Biochemist: This site on LexA, the SOS regulatory protein from Actinomycetes, sets greasy strand residues beside arginines and loop aspartates. How does an antibody cover the former without stranding the charges?

The target is: MAPSPPAERQQPFLTAEENFEEALTLPASLVGHGDFFTLRVRGDSMIEAAICDGDIVVVRRQPTADNGAIVAAMLDGEATVKVLQVTDGHVRLLPRNPHYPPVDADDATILGLVVSILRRLR

The starting Fv, numbered sequentially along each chain, is: VH: EVQLQQSGAELVKPGASVKLSCKASGYKIHMLAIYWVKQRPGQGPEWIGEIFLPLDLTKFNEKFKSKATLTVDKSSSTAYIQLSSLTSEDSAVYYCSSQGATTSSINGLEYWGQGTTLTVSS VL: DVVMTQTPKFLLVSAGDRVTITCKASQSVRDDLAWYQQKPGQSPKLLIYYASKRYTGVPDRFTGSGYGTDFTFTISAVQAEDLAVYFCQQNFDGRLTFGGGTKLEIK

Predicted starting complex, target first:
Amino acid sequence: MAPSPPAERQQPFLTAEENFEEALTLPASLVGHGDFFTLRVRGDSMIEAAICDGDIVVVRRQPTADNGAIVAAMLDGEATVKVLQVTDGHVRLLPRNPHYPPVDADDATILGLVVSILRRLR
Amino acid sequence: EVQLQQSGAELVKPGASVKLSCKASGYKIHMLAIYWVKQRPGQGPEWIGEIFLPLDLTKFNEKFKSKATLTVDKSSSTAYIQLSSLTSEDSAVYYCSSQGATTSSINGLEYWGQGTTLTVSS
Amino acid sequence: DVVMTQTPKFLLVSAGDRVTITCKASQSVRDDLAWYQQKPGQSPKLLIYYASKRYTGVPDRFTGSGYGTDFTFTISAVQAEDLAVYFCQQNFDGRLTFGGGTKLEIK
Repeated sequence: MAPSPPAERQQPFLTAEENFEEALTLPASLVGHGDFFTLRVRGDSMIEAAICDGDIVVVRRQPTADNGAIVAAMLDGEATVKVLQVTDGHVRLLPRNPHYPPVDADDATILGLVVSILRRLR
Repeated sequence: EVQLQQSGAELVKPGASVKLSCKASGYKIHMLAIYWVKQRPGQGPEWIGEIFLPLDLTKFNEKFKSKATLTVDKSSSTAYIQLSSLTSEDSAVYYCSSQGATTSSINGLEYWGQGTTLTVSS
Repeated sequence: DVVMTQTPKFLLVSAGDRVTITCKASQSVRDDLAWYQQKPGQSPKLLIYYASKRYTGVPDRFTGSGYGTDFTFTISAVQAEDLAVYFCQQNFDGRLTFGGGTKLEIK
């Protein structure tokens, strides 16, 4: 009797996608002031926050964010978009999809605060 | 402890190009960003540009966009600046600086190389 | 670009004097302002970040304050080894700009 293959692990991937600065000059009234970059969302870990596969998130580059903010973070060499939780000095990254667990992230690097979402409706 | 070791002084003719290096050593480099700064005698520093390492994004001061090219060789932990079409206005000390990729909330330029003196002889 | 106007350009003081240096930003940078010391022949060293927080190992005679557009750097009792150029730097908009510098000399 052949052994069953291991269960496949589904993971959302958030990959960096460069936008041209000229093409993404947004008014301060829309995004606020600061240093911005964008990421394209891959997967559905934030679906309950209405952040969908294929969306572009606008991120204000900053080293910290308030507890409960939606952030872009680097963890294990991968960029990800999650909710930041800081409790008693411990950092976790929370998905907004019940199929994904919270991730302990004391060693994550905060890339910035998500301030806007751009969705193409083609 | 991070140390940034820059390449040695350069004497070049007008119209030439030069490539300066900045090698990081000490502990494993999870650098967040590499900055390049120009400083002429008696003047304040000028930011040339930056590589944001998690996403491989480059950004330039508009004054230097056509003058400078920034690259990184991650396998050797070495950043490079190439300066083209040199003139006497390019004679300066060039610094590399870095911001560590930690959970630290430091927003300043924490690590600095020793500087490379570039002299463009007209 | 955010213009950082730093004053004064030059100070000649006695050991033990209080030194005050100011930077004014042409628009708000919130608290995203740092102060550096550059001794003769050396690279800059970070002293103050987030306008008021002292970097590791920096003596407590060095202080910074301010928010928005007006920032102050103070040395409470100057020592001979404080001979240097001091300058501020903002990075609020990701386009770093520096003050012109203040040369501090000790009698």

Structural biologist: The structures and binding effects are all computed, not measured, and may be mistaken. Initially, heavy-chain F52, P54 and L55 of CDR-H2 cover target F37, L39 and L111. Heavy-chain Y35 hydrogen-bonds to target R61, while heavy-chain E50 and K59 form salt bridges with target R61 and D35, respectively. This is our working design.

Biochemist: What about heavy-chain L57->Y with light-chain D93->N?

Structural biologist: L57 in CDR-H2 grazes target F37, and D93 in CDR-L3 brushes target G34 and D35. Predicted affinity falls sharply. No reliable binding arrangement emerges; tyrosine may be too bulky here, but the two effects cannot be separated.

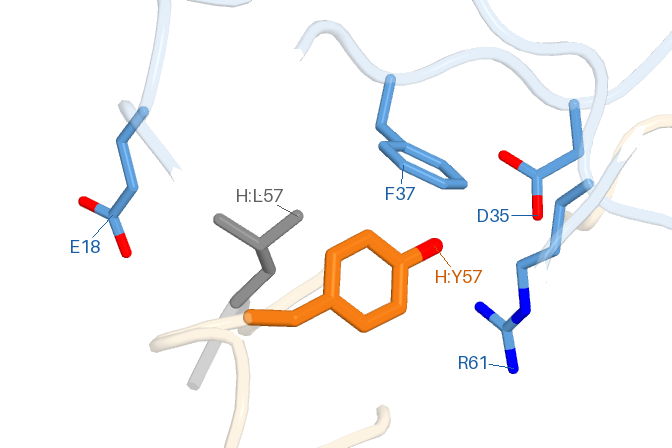
Heavy-chain L57->Y overlaid on the earlier pose near target E18, D35, F37 and R61, with the old side chain gray, the new one orange and target residues blue. These views use one predicted model apiece and draw its polar contacts as dashes; the text goes by what most predictions agree on, which may be fewer bonds.

Biochemist: And heavy-chain L55->I/T103->K?

Structural biologist: L55 rests against target F37 and L39, while T103 in CDR-H3 has no lasting contact. The pair is predicted to impair binding severely, leaving the docking uncertain. Isoleucine branches closer to the backbone and may fit poorly, or the added charge may interfere.

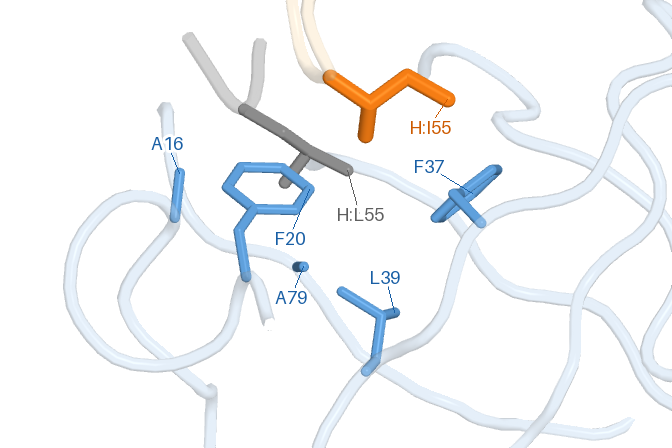
Heavy-chain L55->I with target A16, F20, F37, L39 and A79.

Biochemist: What does heavy-chain S105->M with light-chain R95->K do?

Structural biologist: S105 in CDR-H3 skims target P63 and T64; R95 in CDR-L3 makes no consistent contact. Predicted affinity decreases. Methionine settles against target T64, lysine remains unengaged, and the antibody shifts. Perhaps the shift costs more than the new contact provides.

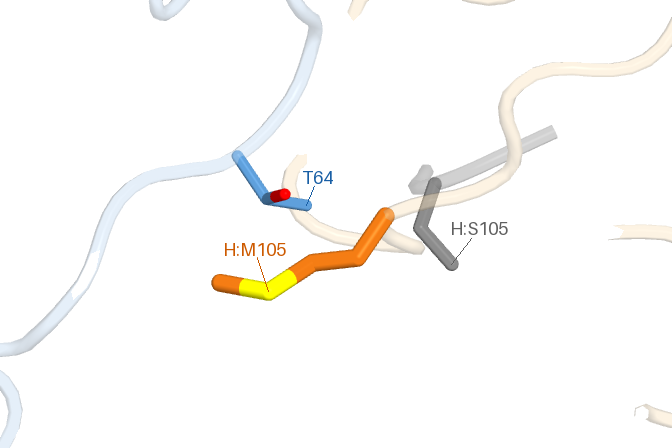
Heavy-chain S105->M beside target T64.

Biochemist: How about heavy-chain L57->I with light-chain G94->P?

Structural biologist: L57 lies at the edge of target F37, and G94 in CDR-L3 just reaches target D35. This is expected to reduce affinity greatly, and the complex cannot be placed reliably. Proline restricts the backbone and could distort CDR-L3, though isoleucine may contribute.

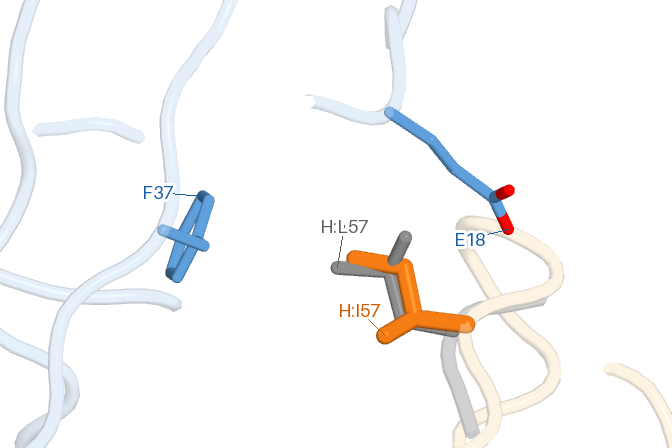
Heavy-chain L57->I overlaid on the earlier pose near target E18 and F37.

Biochemist: What happens with heavy-chain F52->S/T103->N?

Structural biologist: F52 nestles against target F37, R61 and L111, whereas T103 has no regular partner. The design is predicted to be very harmful, with no dependable binding geometry. Serine probably leaves a gap where the ring covered nonpolar surface, although it is not tested alone.

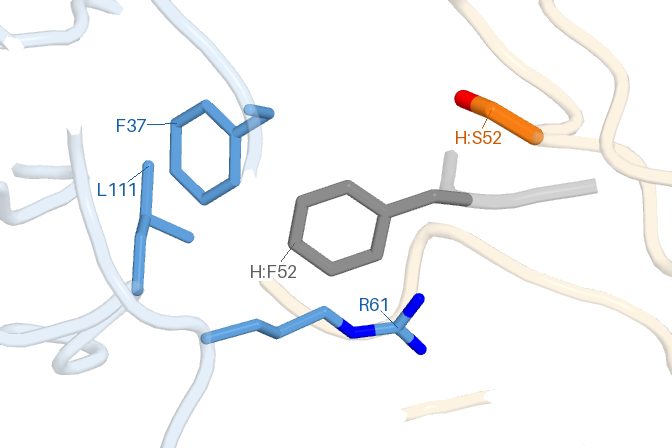
Heavy-chain F52->S overlaid on the earlier pose with target F37, R61 and L111.

Biochemist: Suppose we take heavy-chain F52->Y with light-chain F92->Y?

Structural biologist: F52 has those same neighbors, and F92 in CDR-L3 leans on target H33. Predicted affinity falls steeply, and no clear pose remains. Each ring gains only a hydroxyl, so at least one may lack room or a hydrogen-bond partner for it.

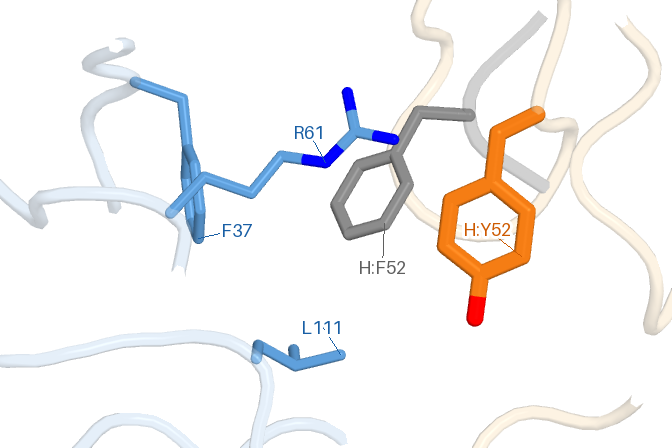
Heavy-chain F52->Y overlaid on the earlier pose with target F37, R61 and L111.

Biochemist: And light-chain R30->D/D93->N?

Structural biologist: R30 in CDR-L1 sits near the similarly charged target R60, and D93 brushes target G34 and D35. The pair is predicted to be harmless but brings no clear gain, so it is not kept. D30 finds no stable partner, N93 keeps the same faint contacts, and a shift brings heavy-chain L57 against target A16. Removing a repulsion apparently need not help. Tolerance of N93 here also casts suspicion on heavy-chain L57->Y in the first design.

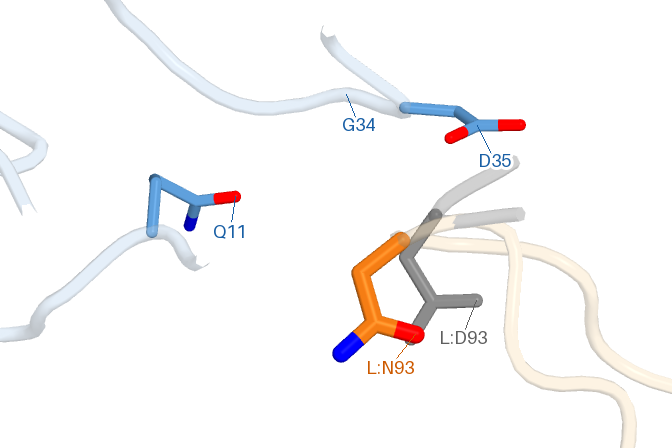
Light-chain D93->N with target Q11, G34 and D35.

Biochemist: What of light-chain F92->G/G94->S?

Structural biologist: F92 contacts target H33, and G94 lightly meets target D35. These mutations are predicted to impair binding badly, and the antibody's placement becomes unclear. Losing the ring could uncover the histidine, while moving the glycine could reshape the loop.

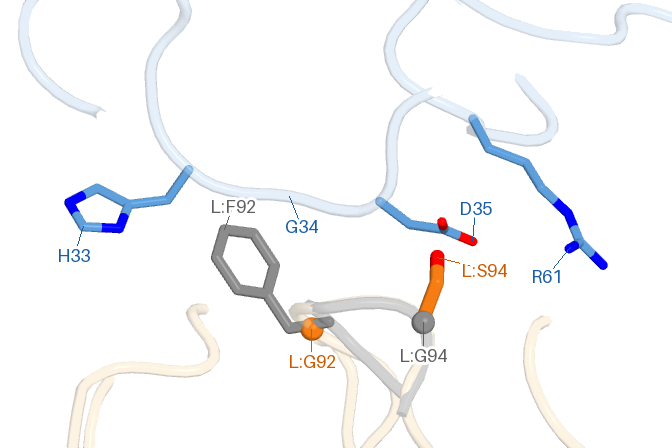
Light-chain F92->G/G94->S overlaid on the earlier pose near target H33, G34, D35 and R61.

Biochemist: And light-chain F92->L/G94->E?

Structural biologist: The original contacts are again target H33 and D35. Predicted affinity decreases drastically, without a trustworthy pose. Leucine lacks a flat aromatic face, and glutamate could repel target D35. Proline, serine and glutamate at position 94 all accompany predicted losses, hinting that glycine's small size or flexibility matters.

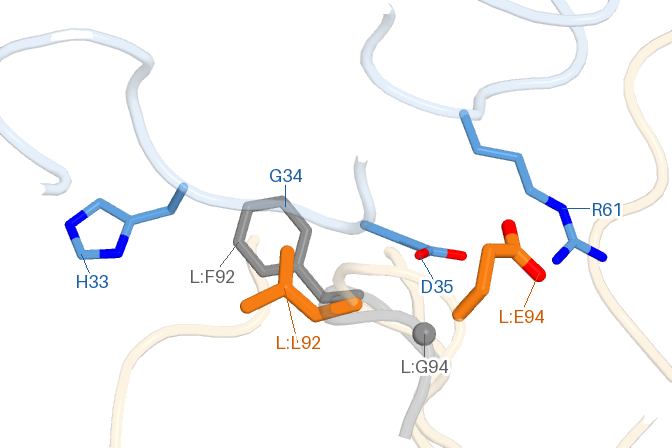
Light-chain F92->L/G94->E overlaid on the earlier pose near target H33, G34, D35 and R61.

Biochemist: How does heavy-chain F52->W/A101->M fare?

Structural biologist: F52 meets target F37, R61 and L111, and A101 in CDR-H3 grazes target T109. A large loss is expected in affinity, and the docking is unresolved. Either larger side chain could crowd the interface. Taken with serine and tyrosine, this suggests a close fit for phenylalanine at 52, though every replacement has a companion mutation.

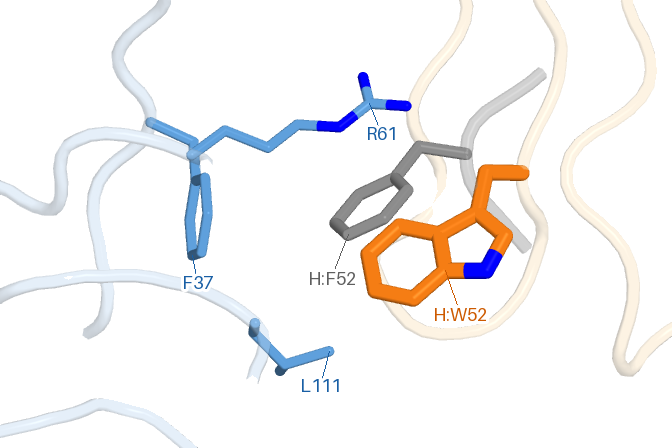
Heavy-chain F52->W overlaid on the earlier pose with target F37, R61 and L111.

Biochemist: What about heavy-chain I29->Q/L55->F?

Structural biologist: I29 in CDR-H1 has no persistent contact, and L55 lies against target F37 and L39. Predicted affinity rises, and this becomes the working design. F55 retains those neighbors and adds target A16, A79 and L111, while Q29 brushes target P12. As the pose shifts, heavy-chain A24 meets target P12 and F13, heavy-chain Y27 meets target P12, and heavy-chain P54 leaves target L111. The ring plausibly fills the hydrophobic patch better, although Q29 may share the credit.

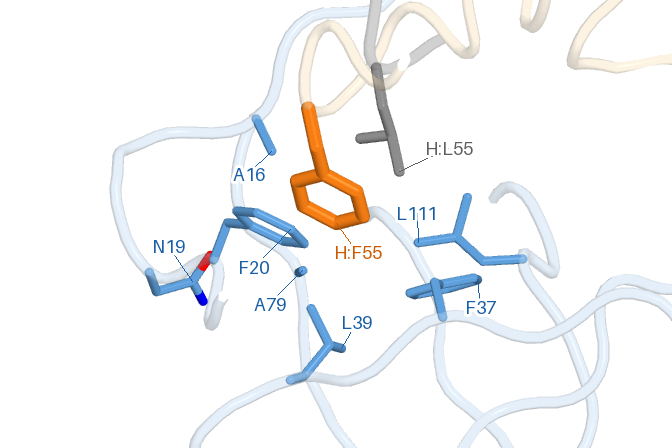
Heavy-chain L55->F among target A16, F37, L39, A79 and L111.

Biochemist: From there, what does heavy-chain E50->R/F55->W do?

Structural biologist: E50 in CDR-H2 forms a salt bridge with target R61 but also lies near the acidic target D35; F55 occupies the patch just described. The pair is predicted to be highly harmful, yielding no convincing complex. Arginine would turn the salt bridge into a repulsion, and tryptophan may overfill the patch.

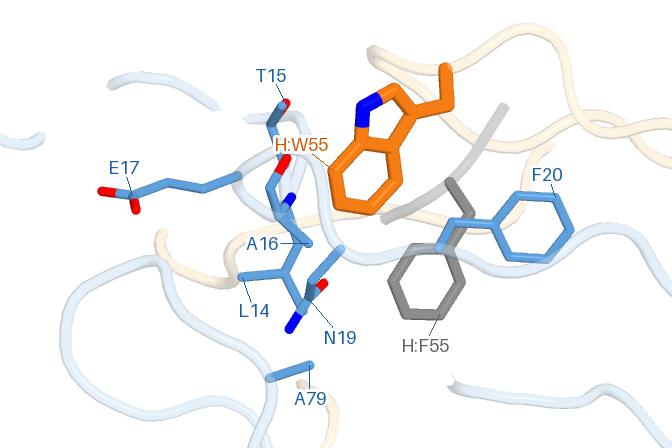
Heavy-chain F55->W overlaid on the earlier pose near target L14, A16, F20 and A79.

Biochemist: And heavy-chain H30->Y/M31->Y?

Structural biologist: Both are in CDR-H1. H30 hydrogen-bonds to the backbone of target Q11 and rests against target Q11 and L14. M31 makes backbone hydrogen bonds with target P12 and L14 and lies against target P12 and F13. This is expected to reduce affinity substantially, with no well-defined pose. The bulky rings may disrupt that close backbone pairing.

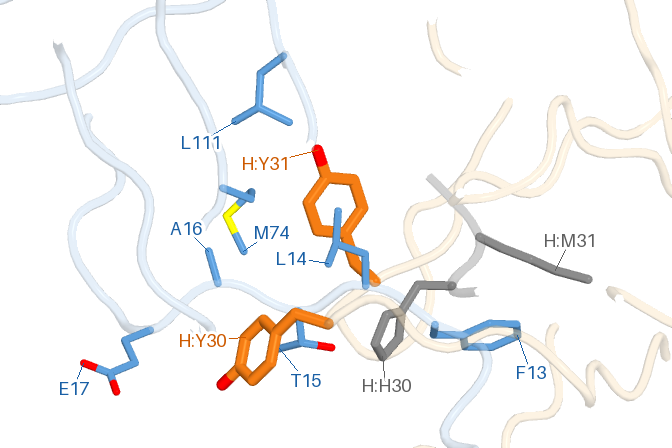
Heavy-chain H30->Y/M31->Y overlaid on the earlier pose near target F13, L14, M74 and L111.

Biochemist: What about heavy-chain H30->T/T102->G?

Structural biologist: H30 engages target Q11 and L14, while T102 in CDR-H3 lacks a steady partner. The pair is predicted to improve binding and joins the working design. T30 rests against target P12, so the histidine's hydrogen bond seems dispensable. The G102 backbone hydrogen-bonds to target T109 and to the backbone of target I110. Heavy-chain T103 gains a backbone hydrogen bond with target A108 and contact with target V91, and heavy-chain L32 meets target T109. Glycine probably lets the loop approach this strand, though its effect is not isolated.

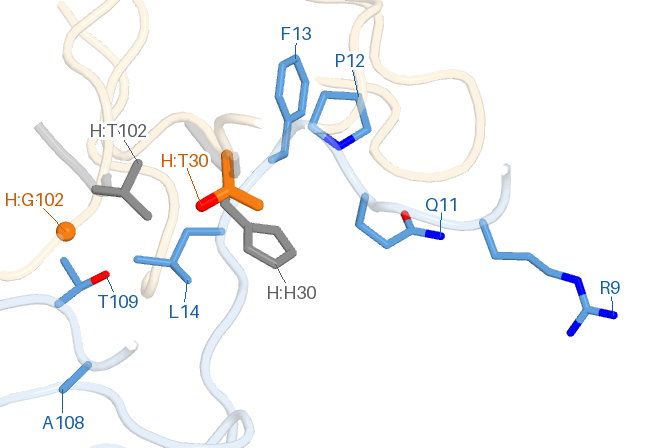
Heavy-chain H30->T/T102->G with target Q11, P12, L14, A108 and T109.

Biochemist: And heavy-chain G26->R/I106->V?

Structural biologist: G26 in CDR-H1 skims target P12, and I106 in CDR-H3 skims target P63. Predicted affinity increases, so both are kept. R26 has no lasting partner, and V106 still only grazes target P63, so their own contacts do not explain the gain. A shift in pose may: heavy-chain P54 meets target M74, and heavy-chain N107 and light-chain Y50 meet target P63. Meanwhile, heavy-chain A24 loses target F13, heavy-chain T30 loses target P12, and heavy-chain M31 loses its backbone bond to target P12.

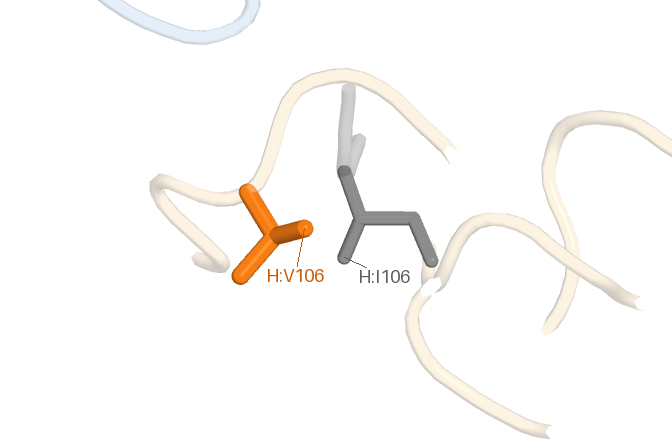
Heavy-chain I106->V, with no target residue close enough to be drawn.

Biochemist: Which design is best overall?

Structural biologist: This last one, carrying heavy-chain G26->R/I29->Q/H30->T/L55->F/T102->G/I106->V and the original light chain. Its predicted binding is far better than at the start, although confidence in the interface is only moderate.

Its sequence is: VH: EVQLQQSGAELVKPGASVKLSCKASRYKQTMLAIYWVKQRPGQGPEWIGEIFLPFDLTKFNEKFKSKATLTVDKSSSTAYIQLSSLTSEDSAVYYCSSQGAGTSSVNGLEYWGQGTTLTVSS VL: DVVMTQTPKFLLVSAGDRVTITCKASQSVRDDLAWYQQKPGQSPKLLIYYASKRYTGVPDRFTGSGYGTDFTFTISAVQAEDLAVYFCQQNFDGRLTFGGGTKLEIK

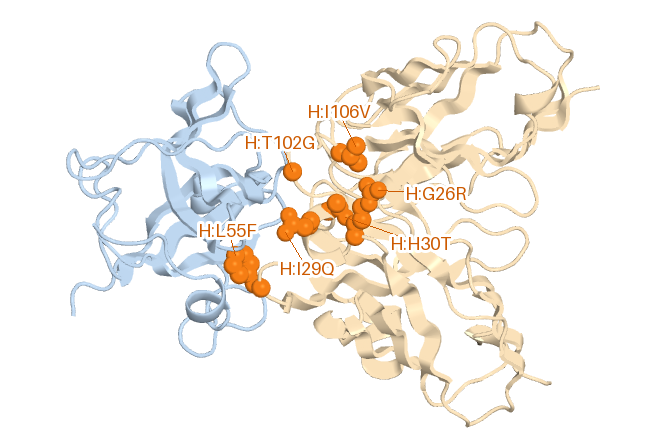
The whole final complex, with the target pale blue, the binder pale orange and side chains that differ from the start as orange spheres.

Biochemist: So what does this target want from a binder?

Structural biologist: The predictions favor a closely fitted hydrophobic center: heavy-chain F52 against target F37 and R61, F55 across target F37, L39, A79 and L111, and P54 on target M74. Around it, heavy-chain E50 supplies an acid and Q99 a hydrogen bond for target R61, while heavy-chain K59 supplies a base for target D35. Small residues in CDR-H3 seem to suit target T109, with heavy-chain A101 against it and G102 bonding through its backbone, flanked by heavy-chain L32. At the rim, light-chain F92 covers target H33 and G34, and heavy-chain N107 and light-chain Y50 cover target P63.

Because the mutations come in pairs, individual preferences remain inferences. The predictions argue against replacing heavy-chain F52 or L57, putting isoleucine or tryptophan at heavy-chain 55, reversing the charge of heavy-chain E50, crowding heavy-chain 30 and 31 with tyrosines, or disturbing light-chain F92 and G94.